A nanobody against an archaeal MoaD family protein

The target was a MoaD family protein from a Nitrososphaerales archaeon, possibly a single domain of the full protein.

Target sequence: MIKTQVRLLGDLREAMGKEKLEIELSSNLSLKELIEDKLLRYEKLEEHLIDPATKKIRTDIIILVNERSIESSIESEIVKDGDIITLAPVVAGG

Starting nanobody (VHH), 124 residues: QVQLQESGGGLVQAGGSLRLSCATSTHKFPSPIMAWFRQAPGKEREFVAVLNTNWGITDYANSVKNRFTISRDNAKNTVYLQMNSLKPEDTAVYYCAAVEPRLDGDWPVEITNWGQGTQVTVSS

Modelled complex:
Amino acid sequence: MIKTQVRLLGDLREAMGKEKLEIELSSNLSLKELIEDKLLRYEKLEEHLIDPATKKIRTDIIILVNERSIESSIESEIVKDGDIITLAPVVAGG
Amino acid sequence: QVQLQESGGGLVQAGGSLRLSCATSTHKFPSPIMAWFRQAPGKEREFVAVLNTNWGITDYANSVKNRFTISRDNAKNTVYLQMNSLKPEDTAVYYCAAVEPRLDGDWPVEITNWGQGTQVTVSS
């Protein structure tokens, strides 16, 4: 059992109405798997993460793991128990 | 702050190609989000292209889509802008930027780490 917290900043926080999501995983997943299998199931989060023109995740979101920027892509980063994953929009809507 | 240095600009005939380079002063990029902007005389600086390595995503201004390609060479710590089918309207100073987030929870865009710029001139 892996317990992780996802923090949502900027317009993501506003869209979801809360800053934090508590996520439980049965096994170690990559950040990509966490996002695709857990986070994108929230309709409001999916609506604000996916650019409707490109059908891809927005280009302006940085991922932090335990308040540090990851050096690689979400495919190569594995979520560990107790990790705090932050989705941080660099460009706020507006 | 990491220094960014653009190169590869010059004079080219319409329809030609150039490749711009943006090198960093360190062994790694200062941000997962690297971008190119340009500023023509008498105009505001405008977005050209962005690459976000966290997600493996690129995006482009409509005026340059399918003509320009942003890419990154991690071994050389260099971001490129391949510019094909150049038009006189592409004439501008081109700037590389590292897009740095504010970690305090408020995320206005502040592009705070610019290169010096490289001039691209496209003649008709």

The site centered on the target's Ile61–Leu64 strand, flanked by loops around Thr59 and Glu71 and by the tail near Val90. The nanobody's CDR2 lay against Thr59 and the strand, while CDR1 and CDR3 met at Ile62. Numbering is sequential along each chain rather than by an antibody scheme.

Every structure and effect described here was computed, with outcomes taken from a prediction model's assessment of the interface, and nothing was measured. Each variant was compared with the baseline, the best design up to that point.

E100L, in CDR3, left predicted affinity about the same. The binder's Glu100 had no consistent contact to lose, and the variant's pose was too uncertain to show whether leucine found one.

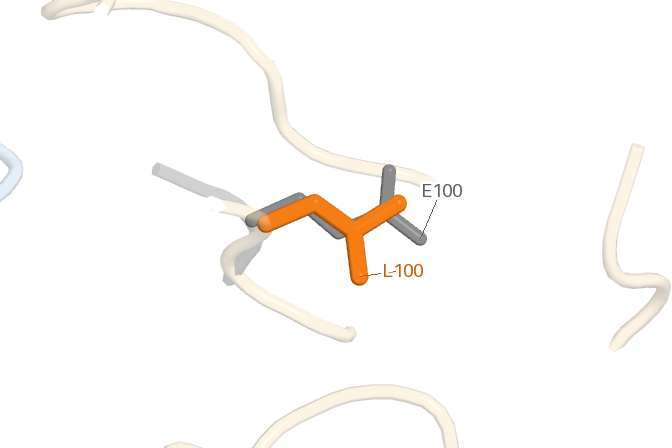
E100L, with the old side chain gray and the new orange; target residues, blue in these close-ups, are too distant to appear. Each close-up shows one of several predicted models, with close polar atoms joined by dashes; some don't hold up in repeat predictions, and the text doesn't count them.

L103Y was also about even with the baseline in silico. Leu103 of CDR3 only grazed the target's Leu64, and the larger tyrosine could not be placed reliably.

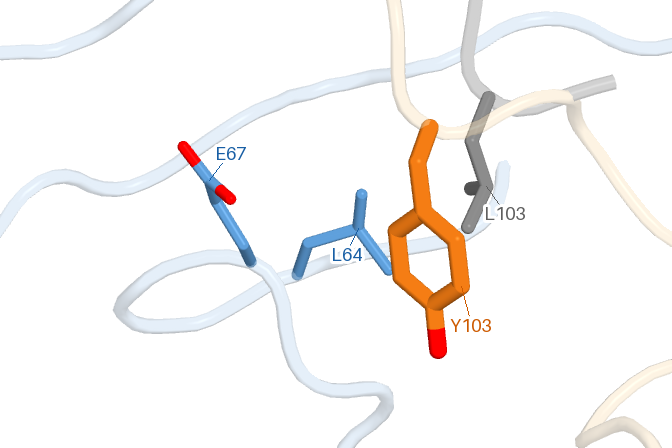
L103Y with target Leu64 and Glu67.

P32F+N52V was disfavored by the calculation. Pro32 of CDR1 had rested on the target's Ile62, and Asn52 of CDR2 had hydrogen-bonded to the target backbone at Thr59 and Ile61. A valine side chain cannot make those bonds, but with two replacements and no dependable pose, the loss could not be apportioned.

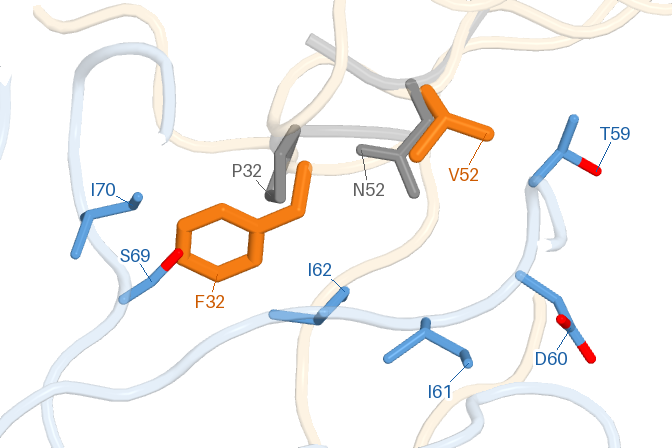
P32F+N52V laid onto the baseline pose, with target Thr59–Ile62, Ser69 and Ile70.

P32Q+P108Q underperformed in silico and gave no trustworthy pose. Pro108 of CDR3 had no stable contact, which casts suspicion on putting a polar glutamine against the target's Ile62. However, removing either proline could also have loosened its loop.

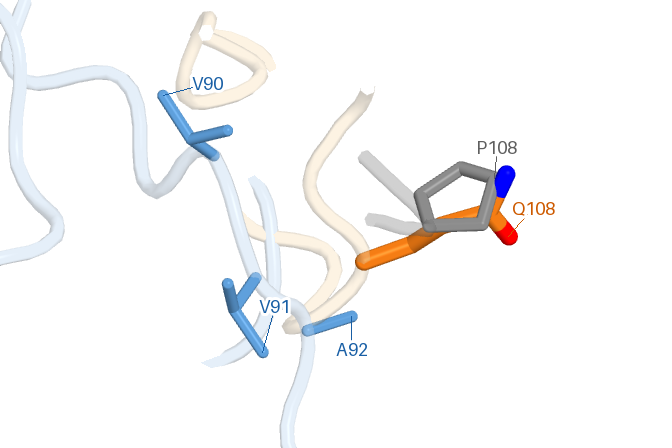
P108Q laid onto the baseline pose, with target Val90–Ala92.

With N54E, predicted affinity was lower. Asn54 of CDR2 had hydrogen-bonded to the backbone of the target's Ile63, touched Ile70 and paired main chain to main chain with Ile74. The new pose was unresolved, but glutamate is longer, charged and lacks the amide donor, so it probably suited that niche poorly.

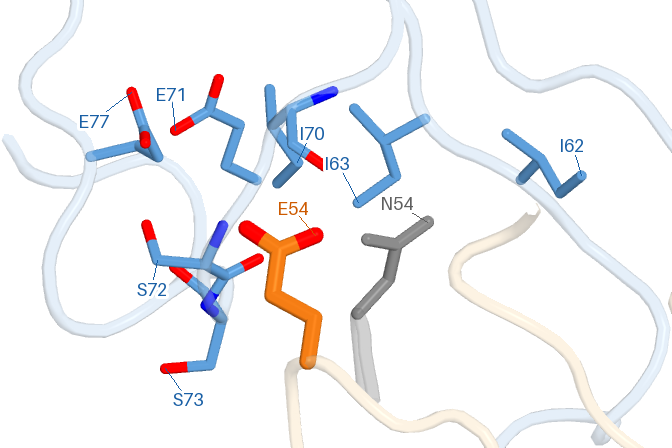
N54E laid onto the baseline pose, with target Ile62, Ile63, Ile70–Ser73 and Glu77.

N52F was less likely to bind, by the model, which found no firm placement for it. Phenylalanine would forfeit the asparagine's bonds to the target backbone at Thr59 and Ile61 while crowding a ring into the same space.

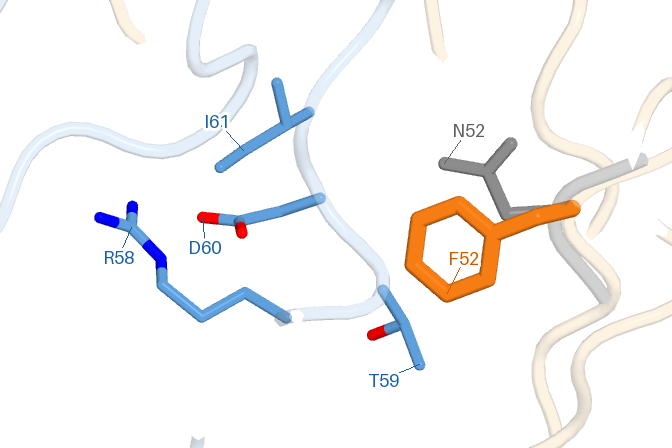
N52F laid onto the baseline pose, with target Arg58–Ile61.

The calculation disfavored I57P. The binder's Ile57, in CDR2, had leaned on the target's own Ile57 and on Thr59. Proline removes a backbone NH and restricts the chain, so it may have distorted the loop, though the pose was too doubtful to confirm this.

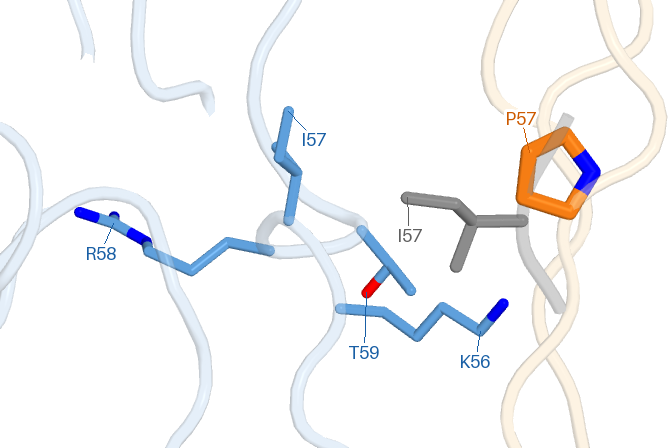
I57P laid onto the baseline pose, with target Lys56–Thr59.

N54V underperformed in silico, with an uncertain pose. Valine is close to asparagine in size but cannot hydrogen-bond to the target's Ile63 through its side chain. Together with the glutamate result, this suggested that the neutral amide itself mattered.

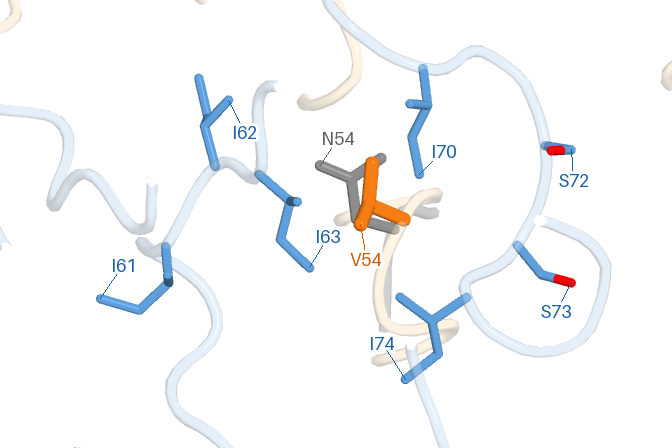
N54V with target Ile61–Ile63 and Ile70, Ser72, Ser73 and Ile74.

W55T lowered predicted affinity. Trp55 of CDR2 had filled a hydrophobic pocket lined by the target's Ile35, Ile57, Ile61, Ile63, Ile74 and Leu87, and hydrogen-bonded to the Ile61 backbone. Threonine is far too small to fill that space, which plausibly explains why no convincing pose remained.

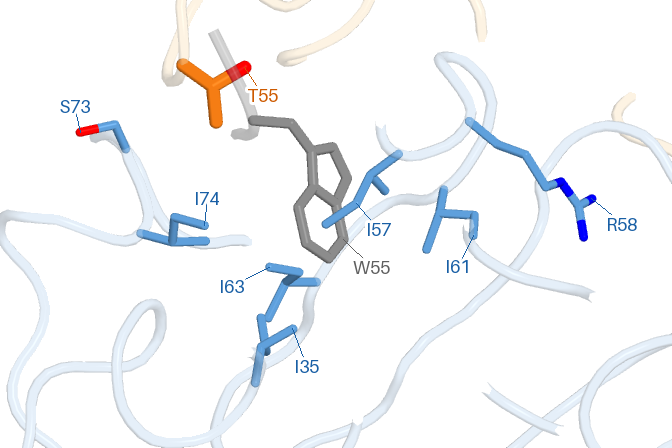
W55T laid onto the baseline pose, with target Ile35, Ile57, Ile61, Ile63 and Ile74.

By the model, N52D was less likely to bind, and its placement was unclear. Aspartate keeps asparagine's shape but exchanges a donor for a negative charge. That would be a poor match for backbone carbonyls, the likely partners at the target's Thr59 and Ile61.

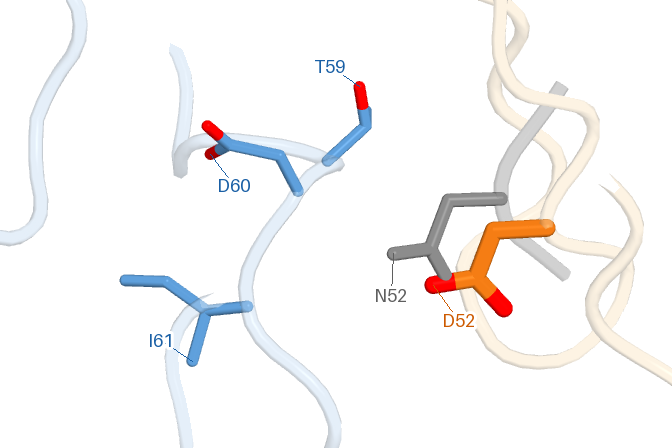
N52D with target Thr59, Asp60 and Ile61.

I57V+T58L was disfavored by the calculation. It shortened the binder side chain lying on the target's Ile57 and Thr59, and enlarged the neighboring CDR2 residue, Thr58, which had no regular contact. With no reliable pose, neither replacement could be singled out.

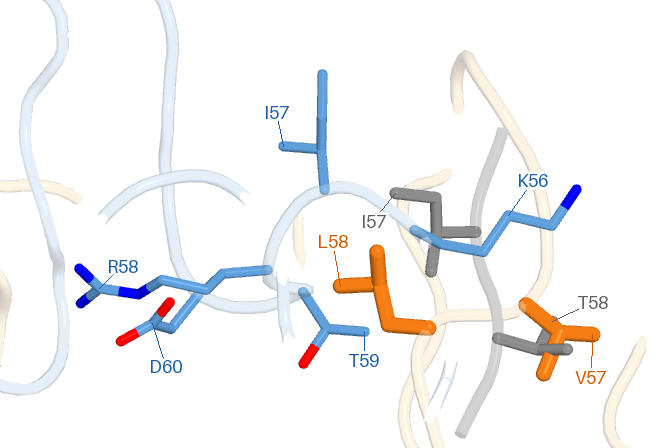
I57V+T58L laid onto the baseline pose, with target Lys56–Asp60.

P101V outperformed the starting design in silico and became the baseline. Pro101 of CDR3 had touched the target's Ile62 and Val90; valine kept only Ile62, while the binder's Asn54 gained packing against Ile63. These contacts hardly account for the gain, but releasing the proline's constraint may have let the loop settle better.

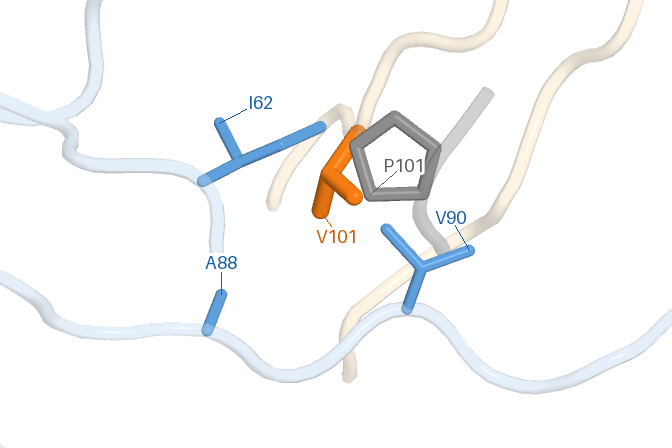
P101V with target Ile62, Ala88 and Val90.

P32F alone gave much lower predicted affinity. Proline's compact ring had sat on the target's Ile62, and the phenylalanine variant had no credible pose. Added bulk or lost loop rigidity could be responsible, and either might also apply to the earlier glutamine.

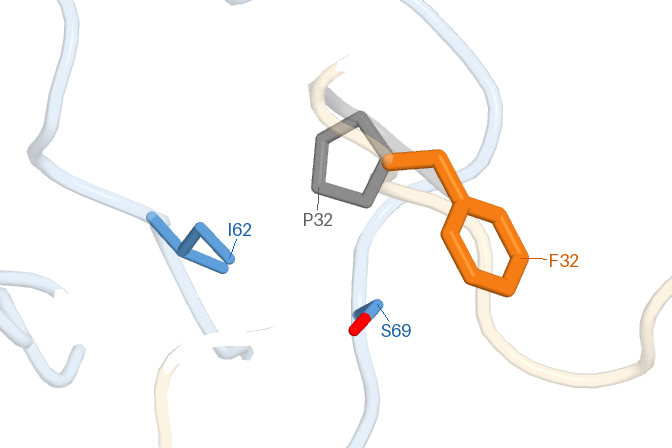
P32F laid onto the baseline pose, with target Ile62 and Ser69.

W55T+I57A was strongly disfavored and could not be positioned with confidence. It withdrew the tryptophan from the target's pocket and cut back the side chain covering Thr59. Since W55T had already been unfavorable alone, alanine's share was unknown.

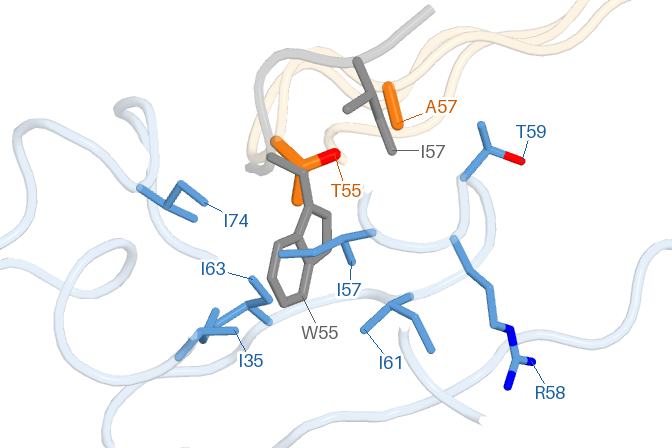
W55T+I57A with target Ile35, Ile57–Thr59, Ile61, Ile63 and Ile74.

I57V alone raised predicted affinity and was carried forward. In this baseline the binder's Ile57 packed only against the target's Thr59, and valine did the same. Elsewhere, the binder's Asn54 lost its contact with Ile70 and Pro108 its contact with Leu9, so the contacts did not explain the improvement. The result cast suspicion on T58L in the earlier pair, although the background had changed.

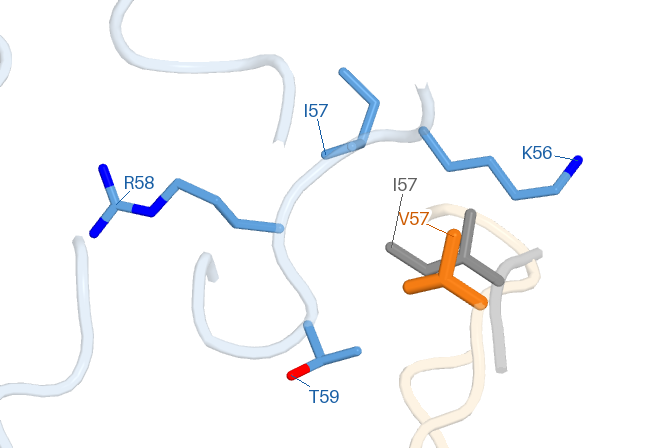
I57V with target Lys56–Thr59.

V57D underperformed by a wide margin in silico. Where valine had packed on the target's Thr59, aspartate merely brushed Lys56, Ile57 and Thr59. The binder's Val50 lost Thr59, Trp55 lost Leu87, and Arg72 lost a salt bridge to Glu71, while its Asp59 came near the target's like-charged Asp51. Despite new contacts from Asn54 and Trp55, the charge appeared to unsettle CDR2.

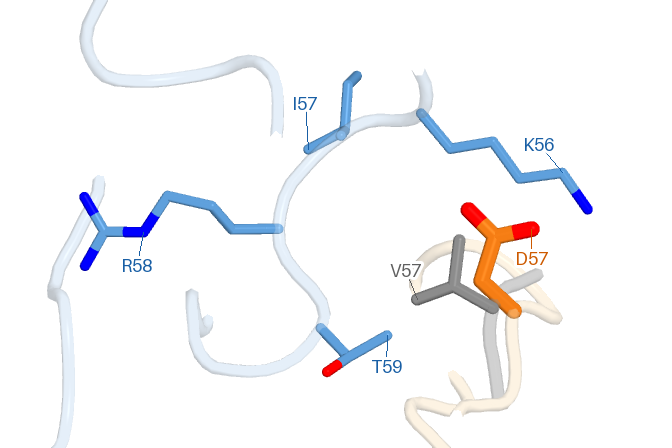
V57D with target Lys56–Thr59.

D59A+L103R was far less likely to bind, by the model, and its pose was indeterminate. The binder's Asp59, in CDR2, had scarcely reached the target's Thr59, whereas Leu103 by now packed against Leu64. Arginine near that leucine and the target's Arg7 was a plausible cause, but the pair did not isolate it.

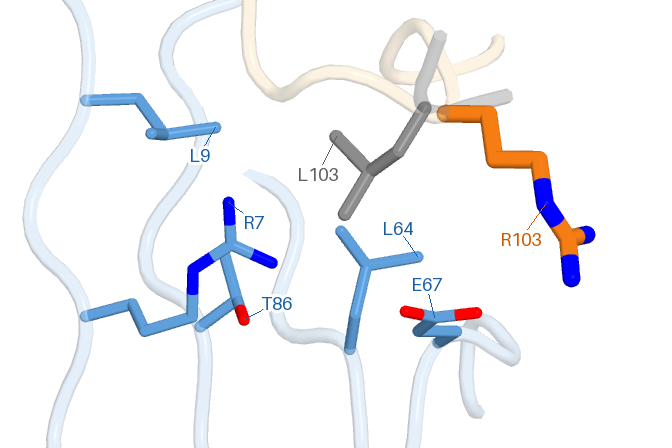
L103R laid onto the baseline pose, with target Arg7, Leu9, Leu64, Glu67 and Thr86.

I33L+L103Y gave much higher predicted affinity and became the baseline. In CDR1, Leu33 kept the isoleucine's contact with the target's Ile62 but gave up Asp60. Tyr103 extended beyond Leu64 to pack against Arg7 and Glu67, hydrogen-bonding to Arg7 and pairing backbones with Glu67. The binder's Val101 gained Leu64 and a main-chain bond to Ser69, and Val57 reached Lys56. Its Asp106 lost both a salt bridge to Arg7 and an unfavorable approach to Glu19.

Tyrosine's flat ring and hydroxyl suited this mixed polar and nonpolar patch. Yet L103Y alone had been neutral in the starting design, so the gain may have depended on Leu33 or the earlier replacements.

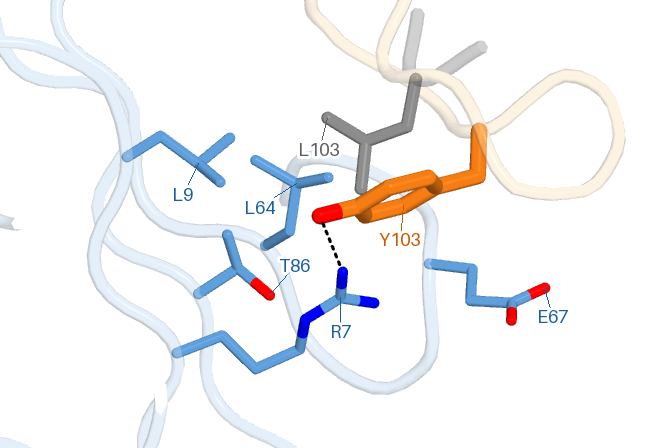
L103Y with target Arg7, Leu9, Leu64, Glu67 and Thr86.

Y103R was heavily disfavored by the calculation, and the baseline stood. Arginine kept no lasting contact where tyrosine had engaged the target's Arg7, Leu64 and Glu67. The binder's Val101 lost Ile62 and its bond to Ser69, and Pro32 also left Ser69, while Pro108 and Val109 met Val91 and Leu33 met Asp60. CDR3 seemed to have shifted toward the target's tail, perhaps through loss of the ring and repulsion from Arg7.

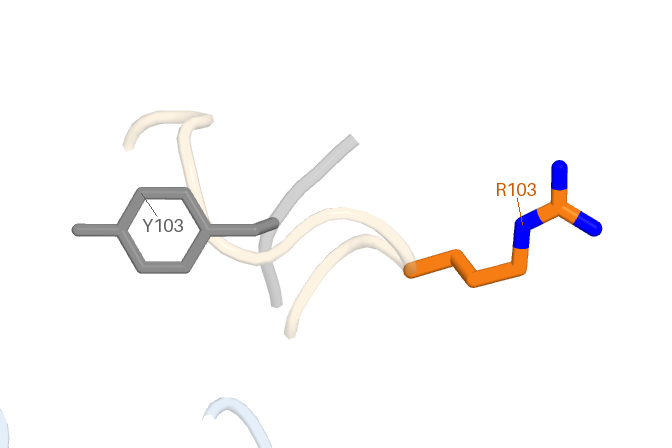
Y103R, with the previous binder laid onto the new pose and no target residue near enough to draw.

The best design overall carried I33L+I57V+P101V+L103Y. It far outperformed the start in silico, and its interface was predicted with confidence.

Final sequence: QVQLQESGGGLVQAGGSLRLSCATSTHKFPSPLMAWFRQAPGKEREFVAVLNTNWGVTDYANSVKNRFTISRDNAKNTVYLQMNSLKPEDTAVYYCAAVEVRYDGDWPVEITNWGQGTQVTVSS

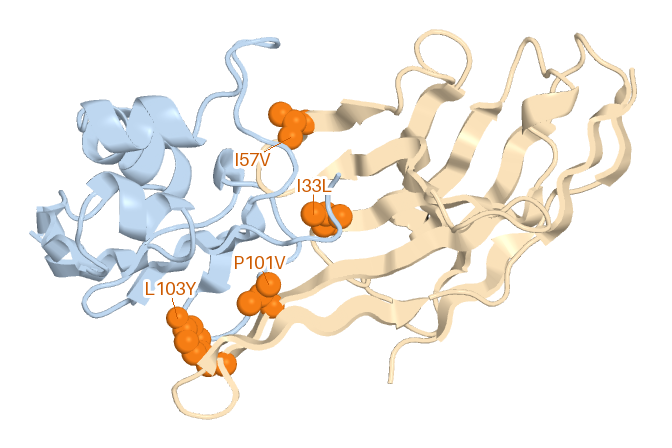
The final complex, target pale blue and binder pale orange, with side chains that differ from the start as orange spheres.

For this target, the predictions favored a CDR2 anchor with a large aromatic, Trp55, in the isoleucine-rich pocket, and neutral amides, Asn52 and Asn54, bonding to exposed backbone on either side. Binder position 57 did best with a small branched hydrophobe over the target's Thr59. Around the target's Ile62, the model favored compact nonpolar side chains, with the binder's Pro32 retained and valine at 101; Leu33 fitted there too but was never tested alone. In that setting, tyrosine at binder position 103 was preferred for spanning the target's Arg7, Leu64 and Glu67.

The calculations argued against shrinking the binder's Trp55, exchanging either asparagine for an acidic or hydrophobic residue, and placing phenylalanine at 32, proline or aspartate at 57, or arginine at 103.